Q: What is the target, and where does the binder sit?

A: It is an N-acetyltransferase family protein from Acinetobacter. A 64-residue minibinder lays three strands across a site mixing acidic side chains with hydrophobic patches. Nothing here is measured in a lab; structures and outcomes alike are computed.

Q: The target sequence is: MKDMRRASLDLHSISAREVNETDWPWILDWFKDPILDKELGPMDEEWLNYVLNKQDGPELVVMSDNQPIALVGCVWSLTNDGLHSITDLAVHPAYRGCGIGKSAVECLFKWPNHPPSKGWQAFVALENKSAQSFFIGIGWDMKGIDEDMYVFSFIHK

The starting binder is: MPRLRIRARSVRVPADEAEEVLDEIRNGEIPDGDGRWYEIARIRLLPDADDTVRIRFWYVVLED

Folding the sequences together gives this model.
Amino acid sequence: MKDMRRASLDLHSISAREVNETDWPWILDWFKDPILDKELGPMDEEWLNYVLNKQDGPELVVMSDNQPIALVGCVWSLTNDGLHSITDLAVHPAYRGCGIGKSAVECLFKWPNHPPSKGWQAFVALENKSAQSFFIGIGWDMKGIDEDMYVFSFIHK
Amino acid sequence: MPRLRIRARSVRVPADEAEEVLDEIRNGEIPDGDGRWYEIARIRLLPDADDTVRIRFWYVVLED
């Protein structure tokens, strides 16, 4: 992956907002990508209705220069000593390997009004080597395997 | 002390059984049923192969 495609991307202007119904056309376009479709798809009306109406955590669009560059969603911990769970992380297919995934996770960390927790976790399929490498690469702890999924965590200090 | 925790699983099922298994999971019934849970936090139907799908779900359990 060459850095030349990053010339149009300004990581210093990253912001986040909740998904809304006007995002549907570009979400459908992203999910023509077979990697995203296999890991997070299909994108259908049931998914859209869930994310537009969910109360158990946000589903965020990460923006750079008014361009969507990632989707990231979570469900909140139920207790102060539990962990919030990242449930969705999709990076714009054209910008994989550009640090956007880390920026998206940071947007979740900064999202206001979330309940207290001990930190964050993610569950990653054993066959999903890309996601495993991602969480290792951003410094999360690999806690082992739980019910045939790797568990990664980031505990607040 | 028992604590509520979110865990996740992914199960592969025949595509023609997916709706039934999805309903069973929503009602607290899973294929290997060795645990109890209080509720489903999130559930997704994901592609797998021509005749199978994966159901991924995040669920709430009580842990010792």
């Amino acid at each position: 992956m060459k850095d030349m495609r990053r010339a149009s991307l300004d990581l210093h202007s990253i912001s986040a907002r909740e998904v809304n119904e006007t995002d549907w056309p570009w979400i459908l376009d992203w999910f023509k990508d077979p990697i995203l479709d296999k890991e997070l798809g299909p994108m259908d009306e049931e998914w859209l209705n869930y994310v537009l109406n969910k109360q158990d955590g946000p589903e965020l669009v990460v923006m750079s220069d008014n361009q969507p560059i990632a989707l990231v969603g979570c469900v909140w911990s139920l207790t102060n000593d539990g962990l919030h769970s990242i449930t969705d992380l999709a990076v714009h297919p054209a910008y994989r390997g550009c640090g956007i995934g880390k920026s998206a996770v940071e947007c979740l960390f900064k999202w206001p009004n979330h309940p207290p927790s001990k930190g964050w976790q993610a569950f990653v399929a054993l066959e999903n080597k890309s996601a495993q490498s991602f969480f290792i690469g951003i410094g999360w702890d690999m806690k082992g395997i739980d019910e045939d999924m790797y568990v990664f965590s980031f505990i607040h200090k | 002390m028992p604590r509520l925790r979110i865990r996740a699983r992914s199960v592969r099922v025949p595509a023609d059984e997916a709706e039934e298994v999805l309903d069973e999971i929503r009602n607290g019934e899973i294929p290997d049923g060795d645990g109890r849970w209080y509720e489903i936090a999130r559930i997704r139907l994901l592609p797998d192969a021509d005749d199978t799908v994966r159901i991924r779900f995040w669920y709430v359990v009580l842990e010792d």

How are changes judged?

A: Each step is compared with the parent, the best design so far. Replaced residues are always the binder's, and the partners they touch are the target's.

Q: What about arginine 9 to tyrosine, arginine 42 to phenylalanine, arginine 56 to proline and valine 60 to isoleucine?

A: Arg9 pairs with Glu147, Arg42 with Glu59 and Asp88; Arg56 touches Met149, and Val60 touches Leu78. The predicted loss is large, leaving no reliable pose. Lost salt bridges or a strand-breaking proline could be responsible.

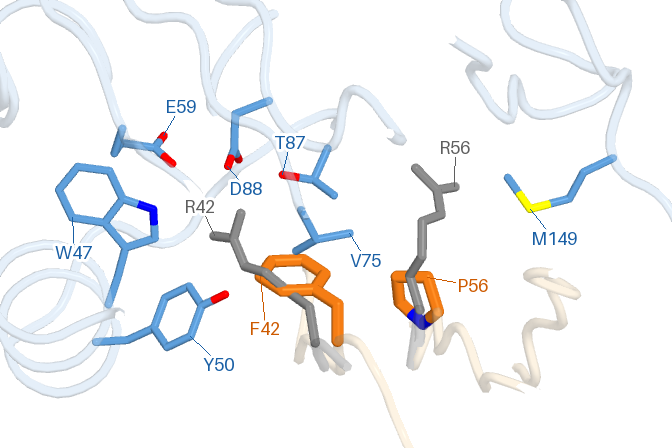
Phe42 and Pro56, overlaid on the parent's pose near target Tyr50, Asp88 and Met149, with old side chains gray, new ones orange and target residues blue. The close-ups each come from a single predicted structure, whose polar contacts are dashed; the text follows the consensus of the predictions, so the two can differ.

Q: And isoleucine 6 to valine, asparagine 27 to arginine and tryptophan 58 to histidine?

A: Ile6 makes a backbone hydrogen bond to Gln121, helical Asn27 has no steady partner, and Trp58 rests on Thr87 and Phe123. The variant is far less likely to bind, by the model. Its placement is too uncertain to show why.

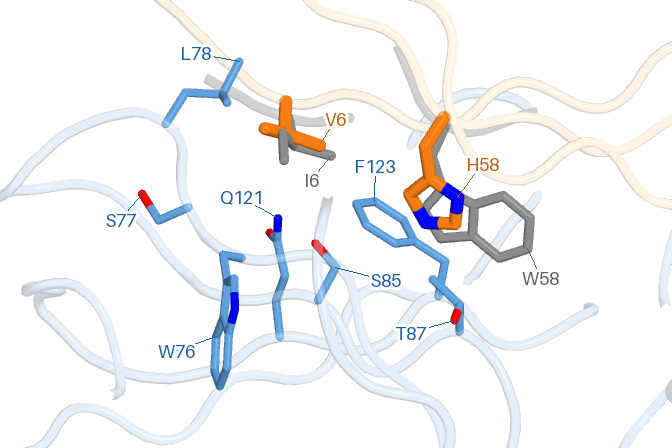
Val6 and His58 with target Thr87, Gln121 and Phe123.

Q: Aspartate 32 to glutamate, with arginine 42 to threonine?

A: Loop residue Asp32 lies near like-charged Glu147, while Arg42, on the second strand, covers Tyr50 besides forming its salt bridges. This is computed to be unfavorable. No dependable pose emerges; plausibly, threonine reaches too little while glutamate preserves the repulsion.

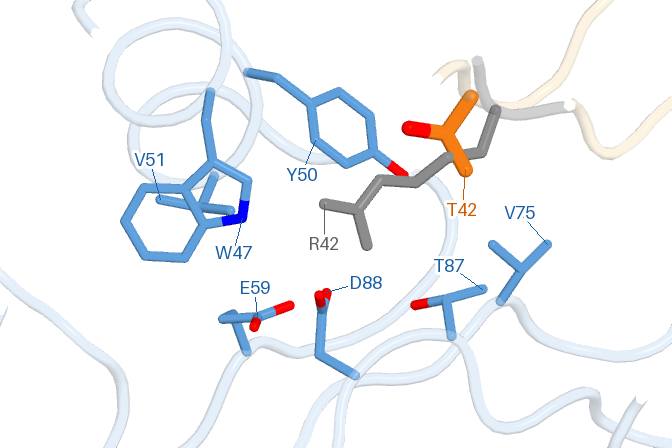
Thr42 with target Tyr50, Glu59 and Asp88.

Q: Isoleucine 6 to valine, arginine 7 to lysine, glycine 28 to alanine and arginine 42 to leucine?

A: Ile6 bonds to Gln121, Arg7 pairs with Asp146, Gly28 has no partner, and Arg42 bridges two acids. Together the replacements are predicted to destabilize the complex. Val6 and Lys7 preserve their links, but Leu42 keeps only Tyr50, so its lost polar contacts are the likeliest cost.

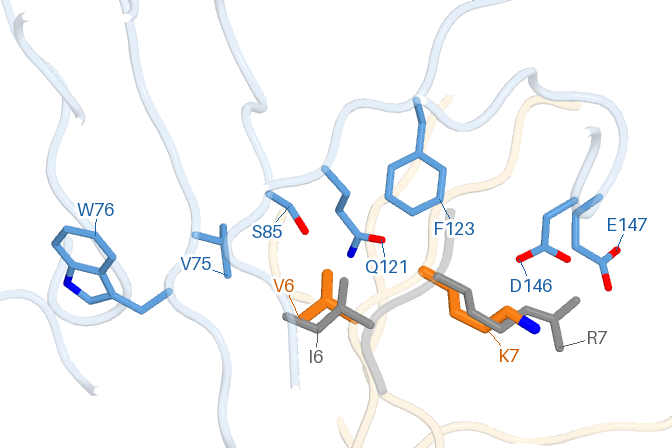
Val6 and Lys7 with target Val75, Gln121 and Asp146.

Q: Arginine 5 to proline and arginine 7 to leucine?

A: These first-strand arginines pair with Asp81 and Asp146, respectively. A large predicted loss follows, with no trustworthy pose. Both charges disappear, and proline may distort the strand.

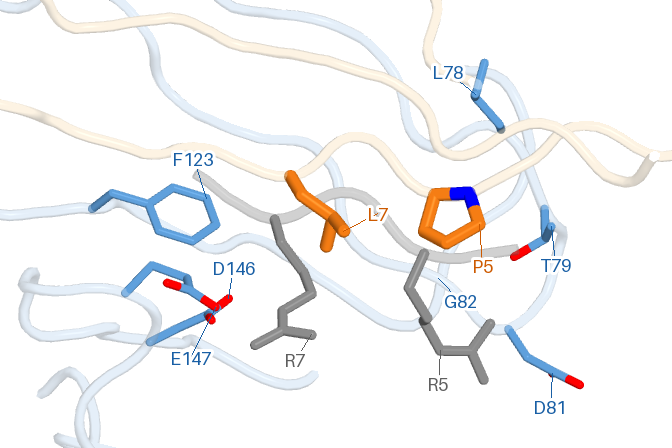
Pro5 and Leu7 with target Asp81 and Asp146.

Q: Isoleucine 6 to histidine and tryptophan 58 to valine?

A: Ile6 bonds to Gln121, and Trp58 covers Thr87 and Phe123. The pair is computed to be strongly unfavorable. The binder finds no settled position, perhaps because histidine suits 6 poorly or valine leaves a gap at 58.

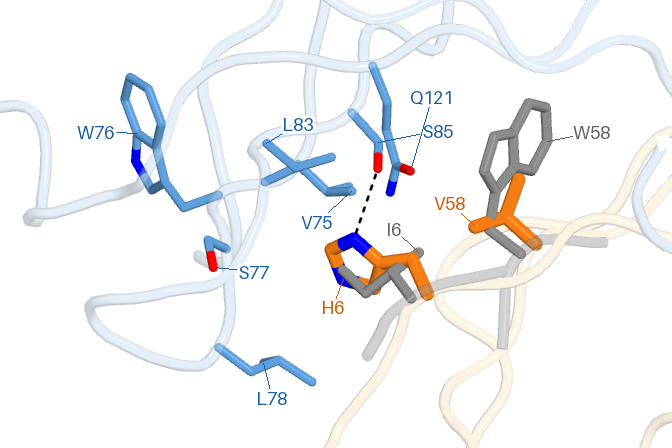
His6 and Val58 with target Val75, Leu78 and Gln121.

Q: Glycine 35 to histidine, arginine 42 to tyrosine and proline 47 to arginine?

A: Gly35 is free, Arg42 engages Tyr50, Glu59, Thr87 and Asp88, and Pro47 touches Lys38. This is a predicted gain and becomes the parent. Tyr42 lies against Tyr50, Lys54 and Thr87 and hydrogen-bonds to Trp47 and Asp88, offering a polar tip that leucine and phenylalanine lack. Arg47 pairs with Asp37 and bonds backbone to backbone with Gly41. Either could explain the gain; His35 finds no partner.

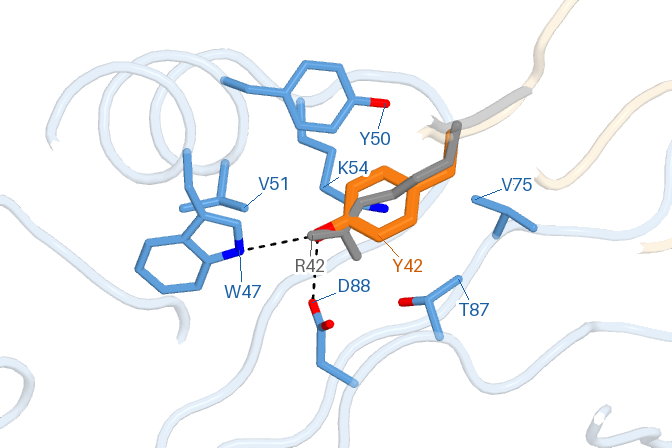
Tyr42 with target Trp47, Tyr50 and Asp88.

Q: Arginine 44 to tyrosine and valine 60 to phenylalanine?

A: Arg44 rests on Trp47, bonds to Leu40's backbone and now pairs with Asp88; Val60 touches Leu78. The model makes binding much less likely and offers no firm pose. Tyrosine probably cannot replace that network, though phenylalanine may also crowd Leu78.

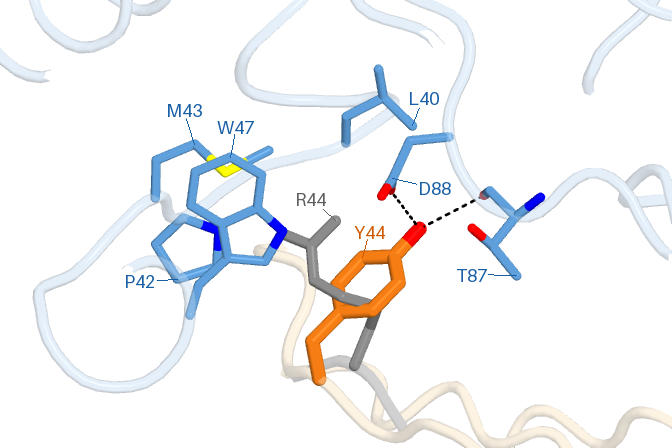
Tyr44 with target Leu40, Trp47 and Asp88.

Q: Aspartate 32 to valine and isoleucine 40 to valine?

A: Asp32 still neighbors Glu147, and Ile40 makes no lasting contact. The pair is predicted to stabilize the complex and is kept. Val32 leans on Glu147, which gains a hydrogen bond from the binder's Gly33 backbone. Relieved charge repulsion is the likely reason.

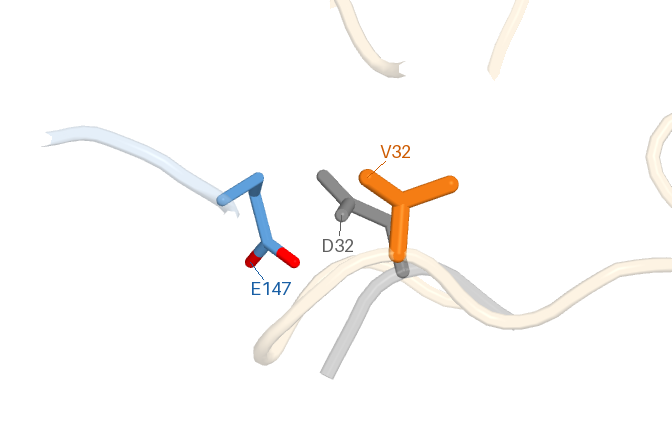
Val32 with target Glu147.

Q: Proline 2 to lysine and isoleucine 6 to valine?

A: Pro2 has no partner, while Ile6 now touches Val75 as well as Gln121. The prediction is essentially unchanged, so the parent stays. Val6 makes the same contacts, and Lys2 adds none.

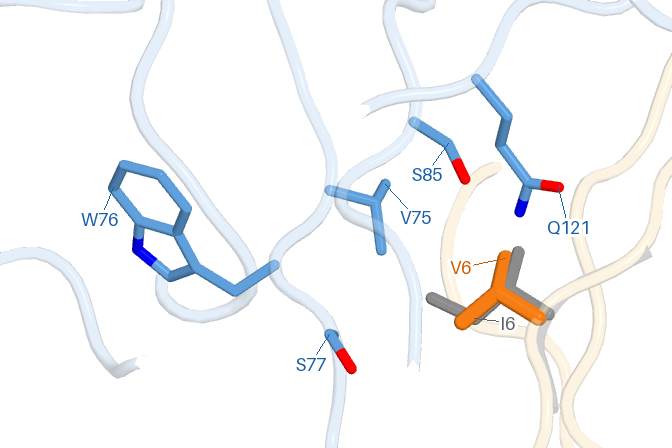
Val6 with target Val75 and Gln121.

Q: Arginine 44 to valine and arginine 47 to threonine?

A: Arg44 holds Leu40, Trp47 and Asp88; Arg47 holds Asp37, Gly41 and Pro42. The result is a large predicted loss, without a credible pose. Short, neutral side chains presumably cannot reach or pair with these acids.

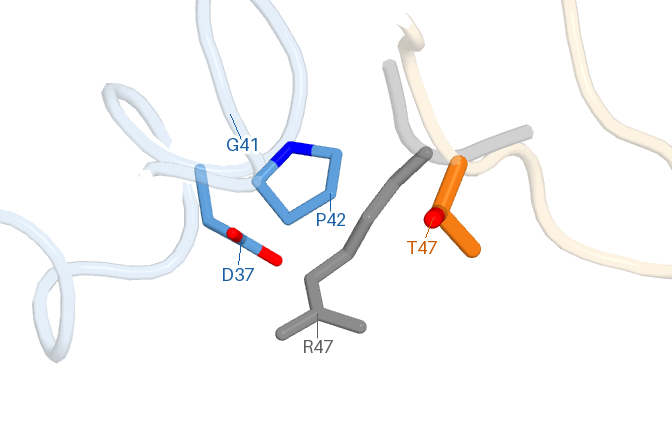
Thr47 with target Asp37, Gly41 and Pro42.

Q: Arginine 7 to lysine and serine 10 to glutamine?

A: Arg7 pairs with Asp146, and Ser10 only grazes Met149. This is computed to be favorable and is carried forward. Lys7 preserves the salt bridge, while the longer Gln10 hydrogen-bonds to Glu127, a plausible source of the gain.

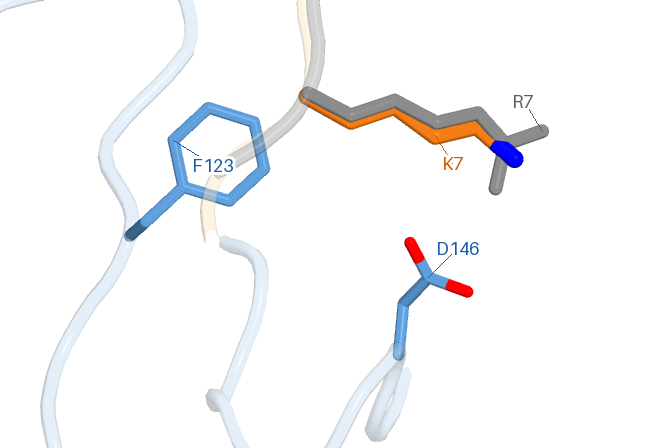
Lys7 with target Phe123 and Asp146.

Q: Isoleucine 6 to valine, glutamate 39 to arginine, tryptophan 58 to histidine and tyrosine 59 to phenylalanine?

A: Ile6 meets Val75 and Gln121, Glu39 has no partner, Trp58 covers Thr87 and Phe123, and Tyr59 skims Glu147. The variant is more likely to bind, by the model, and becomes the parent. Arg39 adds a salt bridge to Asp56, the likeliest benefit, as the others keep their predecessors' contacts. Val6 and His58 accompanied a large predicted loss earlier, so their companions evidently matter.

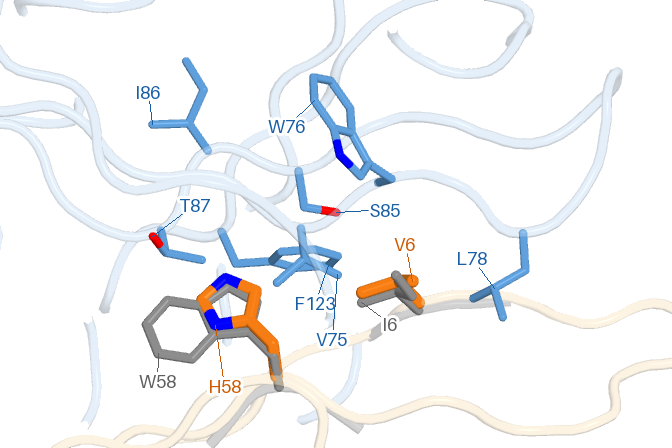
Val6 and His58 with target Val75, Thr87 and Phe123.

Q: Arginine 39 to isoleucine and valine 40 to glutamate?

A: Arg39 pairs with Asp56, which Val40 just brushes. These are predicted to destabilize the complex greatly. Ile39 touches Val75 but forfeits the salt bridge, and Glu40 lands near Glu46; both changes probably suit this acidic surface poorly.

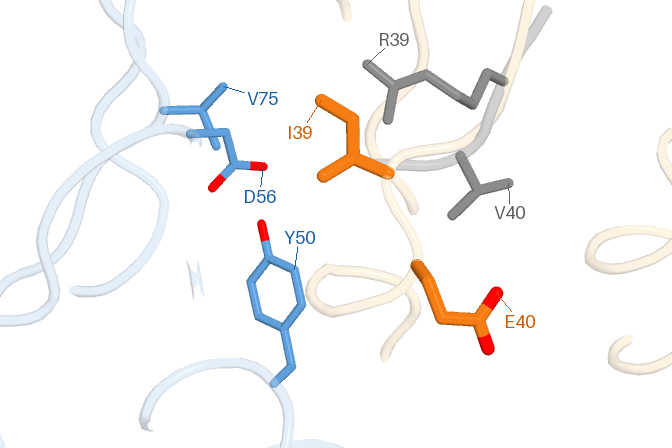
Ile39 and Glu40 near target Tyr50, Asp56 and Val75, with the parent overlaid on the new pose.

Q: Proline 2 to lysine, leucine 45 to valine and alanine 49 to glutamate?

A: Only Leu45 meets the target, lightly, at Gly41 and Pro42. The computed effect is neutral, and the parent stands. Val45 stays marginal and the other two make no contact, which may explain the indifference.

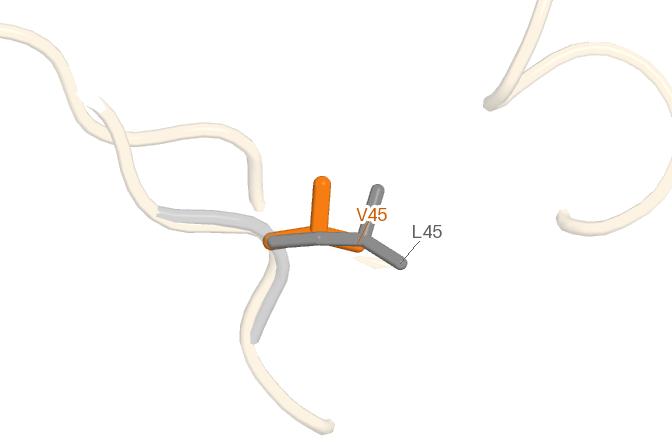
Val45, with no target residue close enough to draw.

Q: Leucine 4 to isoleucine, arginine 9 to tyrosine, leucine 46 to valine and arginine 47 to glutamine?

A: In order, they touch Leu78, Glu147, Leu40 and the Asp37 region. The combination is computed to be very unfavorable. Ile4 and Tyr9 keep their partners, but Val46 loses Leu40, Gln47 retains only its backbone bond, and the binder's Arg5 leaves Asp81. These losses may add up.

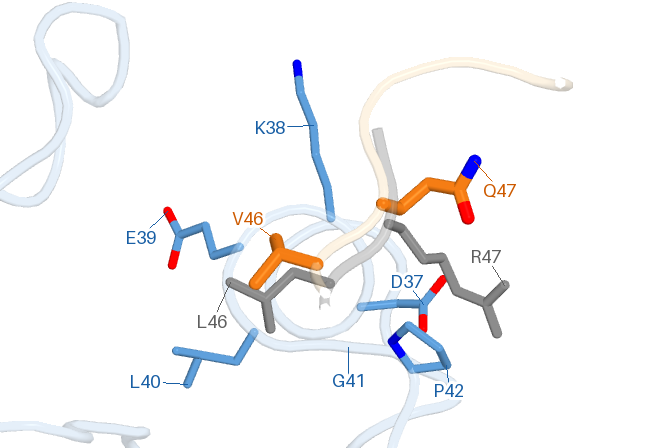
Val46 and Gln47 with target Asp37, Leu40 and Gly41.

Q: Arginine 5 to histidine and valine 32 to glutamine?

A: Arg5 bonds to Thr79 and pairs with Asp81, while Val32 now scarcely reaches Glu147. This gives a predicted loss. Neither newcomer holds a partner, and the binder's Gly33 loses its bond to Glu147. Shorter, mostly uncharged histidine is probably a poor match for Asp81.

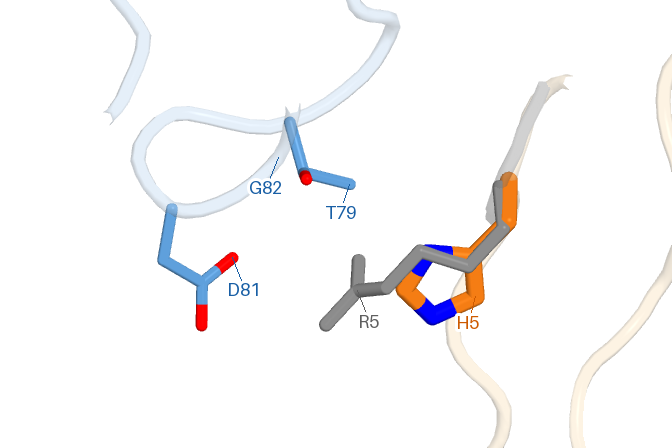
His5 with target Thr79 and Asp81.

Q: Which design is best overall?

A: The one from the step introducing Arg39, far more likely to bind than the start, by the model. It carries Val6, Lys7, Gln10, Val32, His35, Arg39, Val40, Tyr42, Arg47, His58 and Phe59.

Its sequence is: MPRLRVKARQVRVPADEAEEVLDEIRNGEIPVGDHRWYRVAYIRLLRDADDTVRIRFHFVVLED

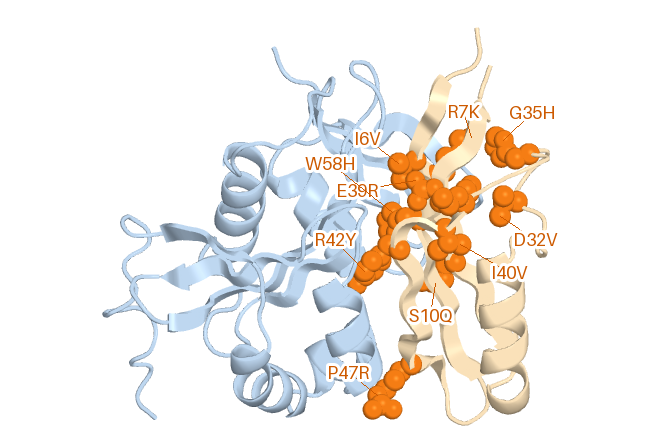
The final complex, with target pale blue, binder pale orange and changed side chains as orange spheres.

Q: What does this target want from a binder?

A: The predictions favor long, positive side chains at binder positions 5, 7, 39, 44 and 47, facing target Asp81, Asp146, Asp56, Asp88 and Asp37. They favor tyrosine at 42 for combined packing and hydrogen bonding, glutamine at 10 toward Glu127, leucine at 46 against Leu40, valine or isoleucine at 6, and a ring at 58 against Phe123. They disfavor acids at 32 and 40, proline within the contacting strands, and shortening the salt-bridging arginines to neutral residues. Since replacements came in groups, each individual preference remains an inference.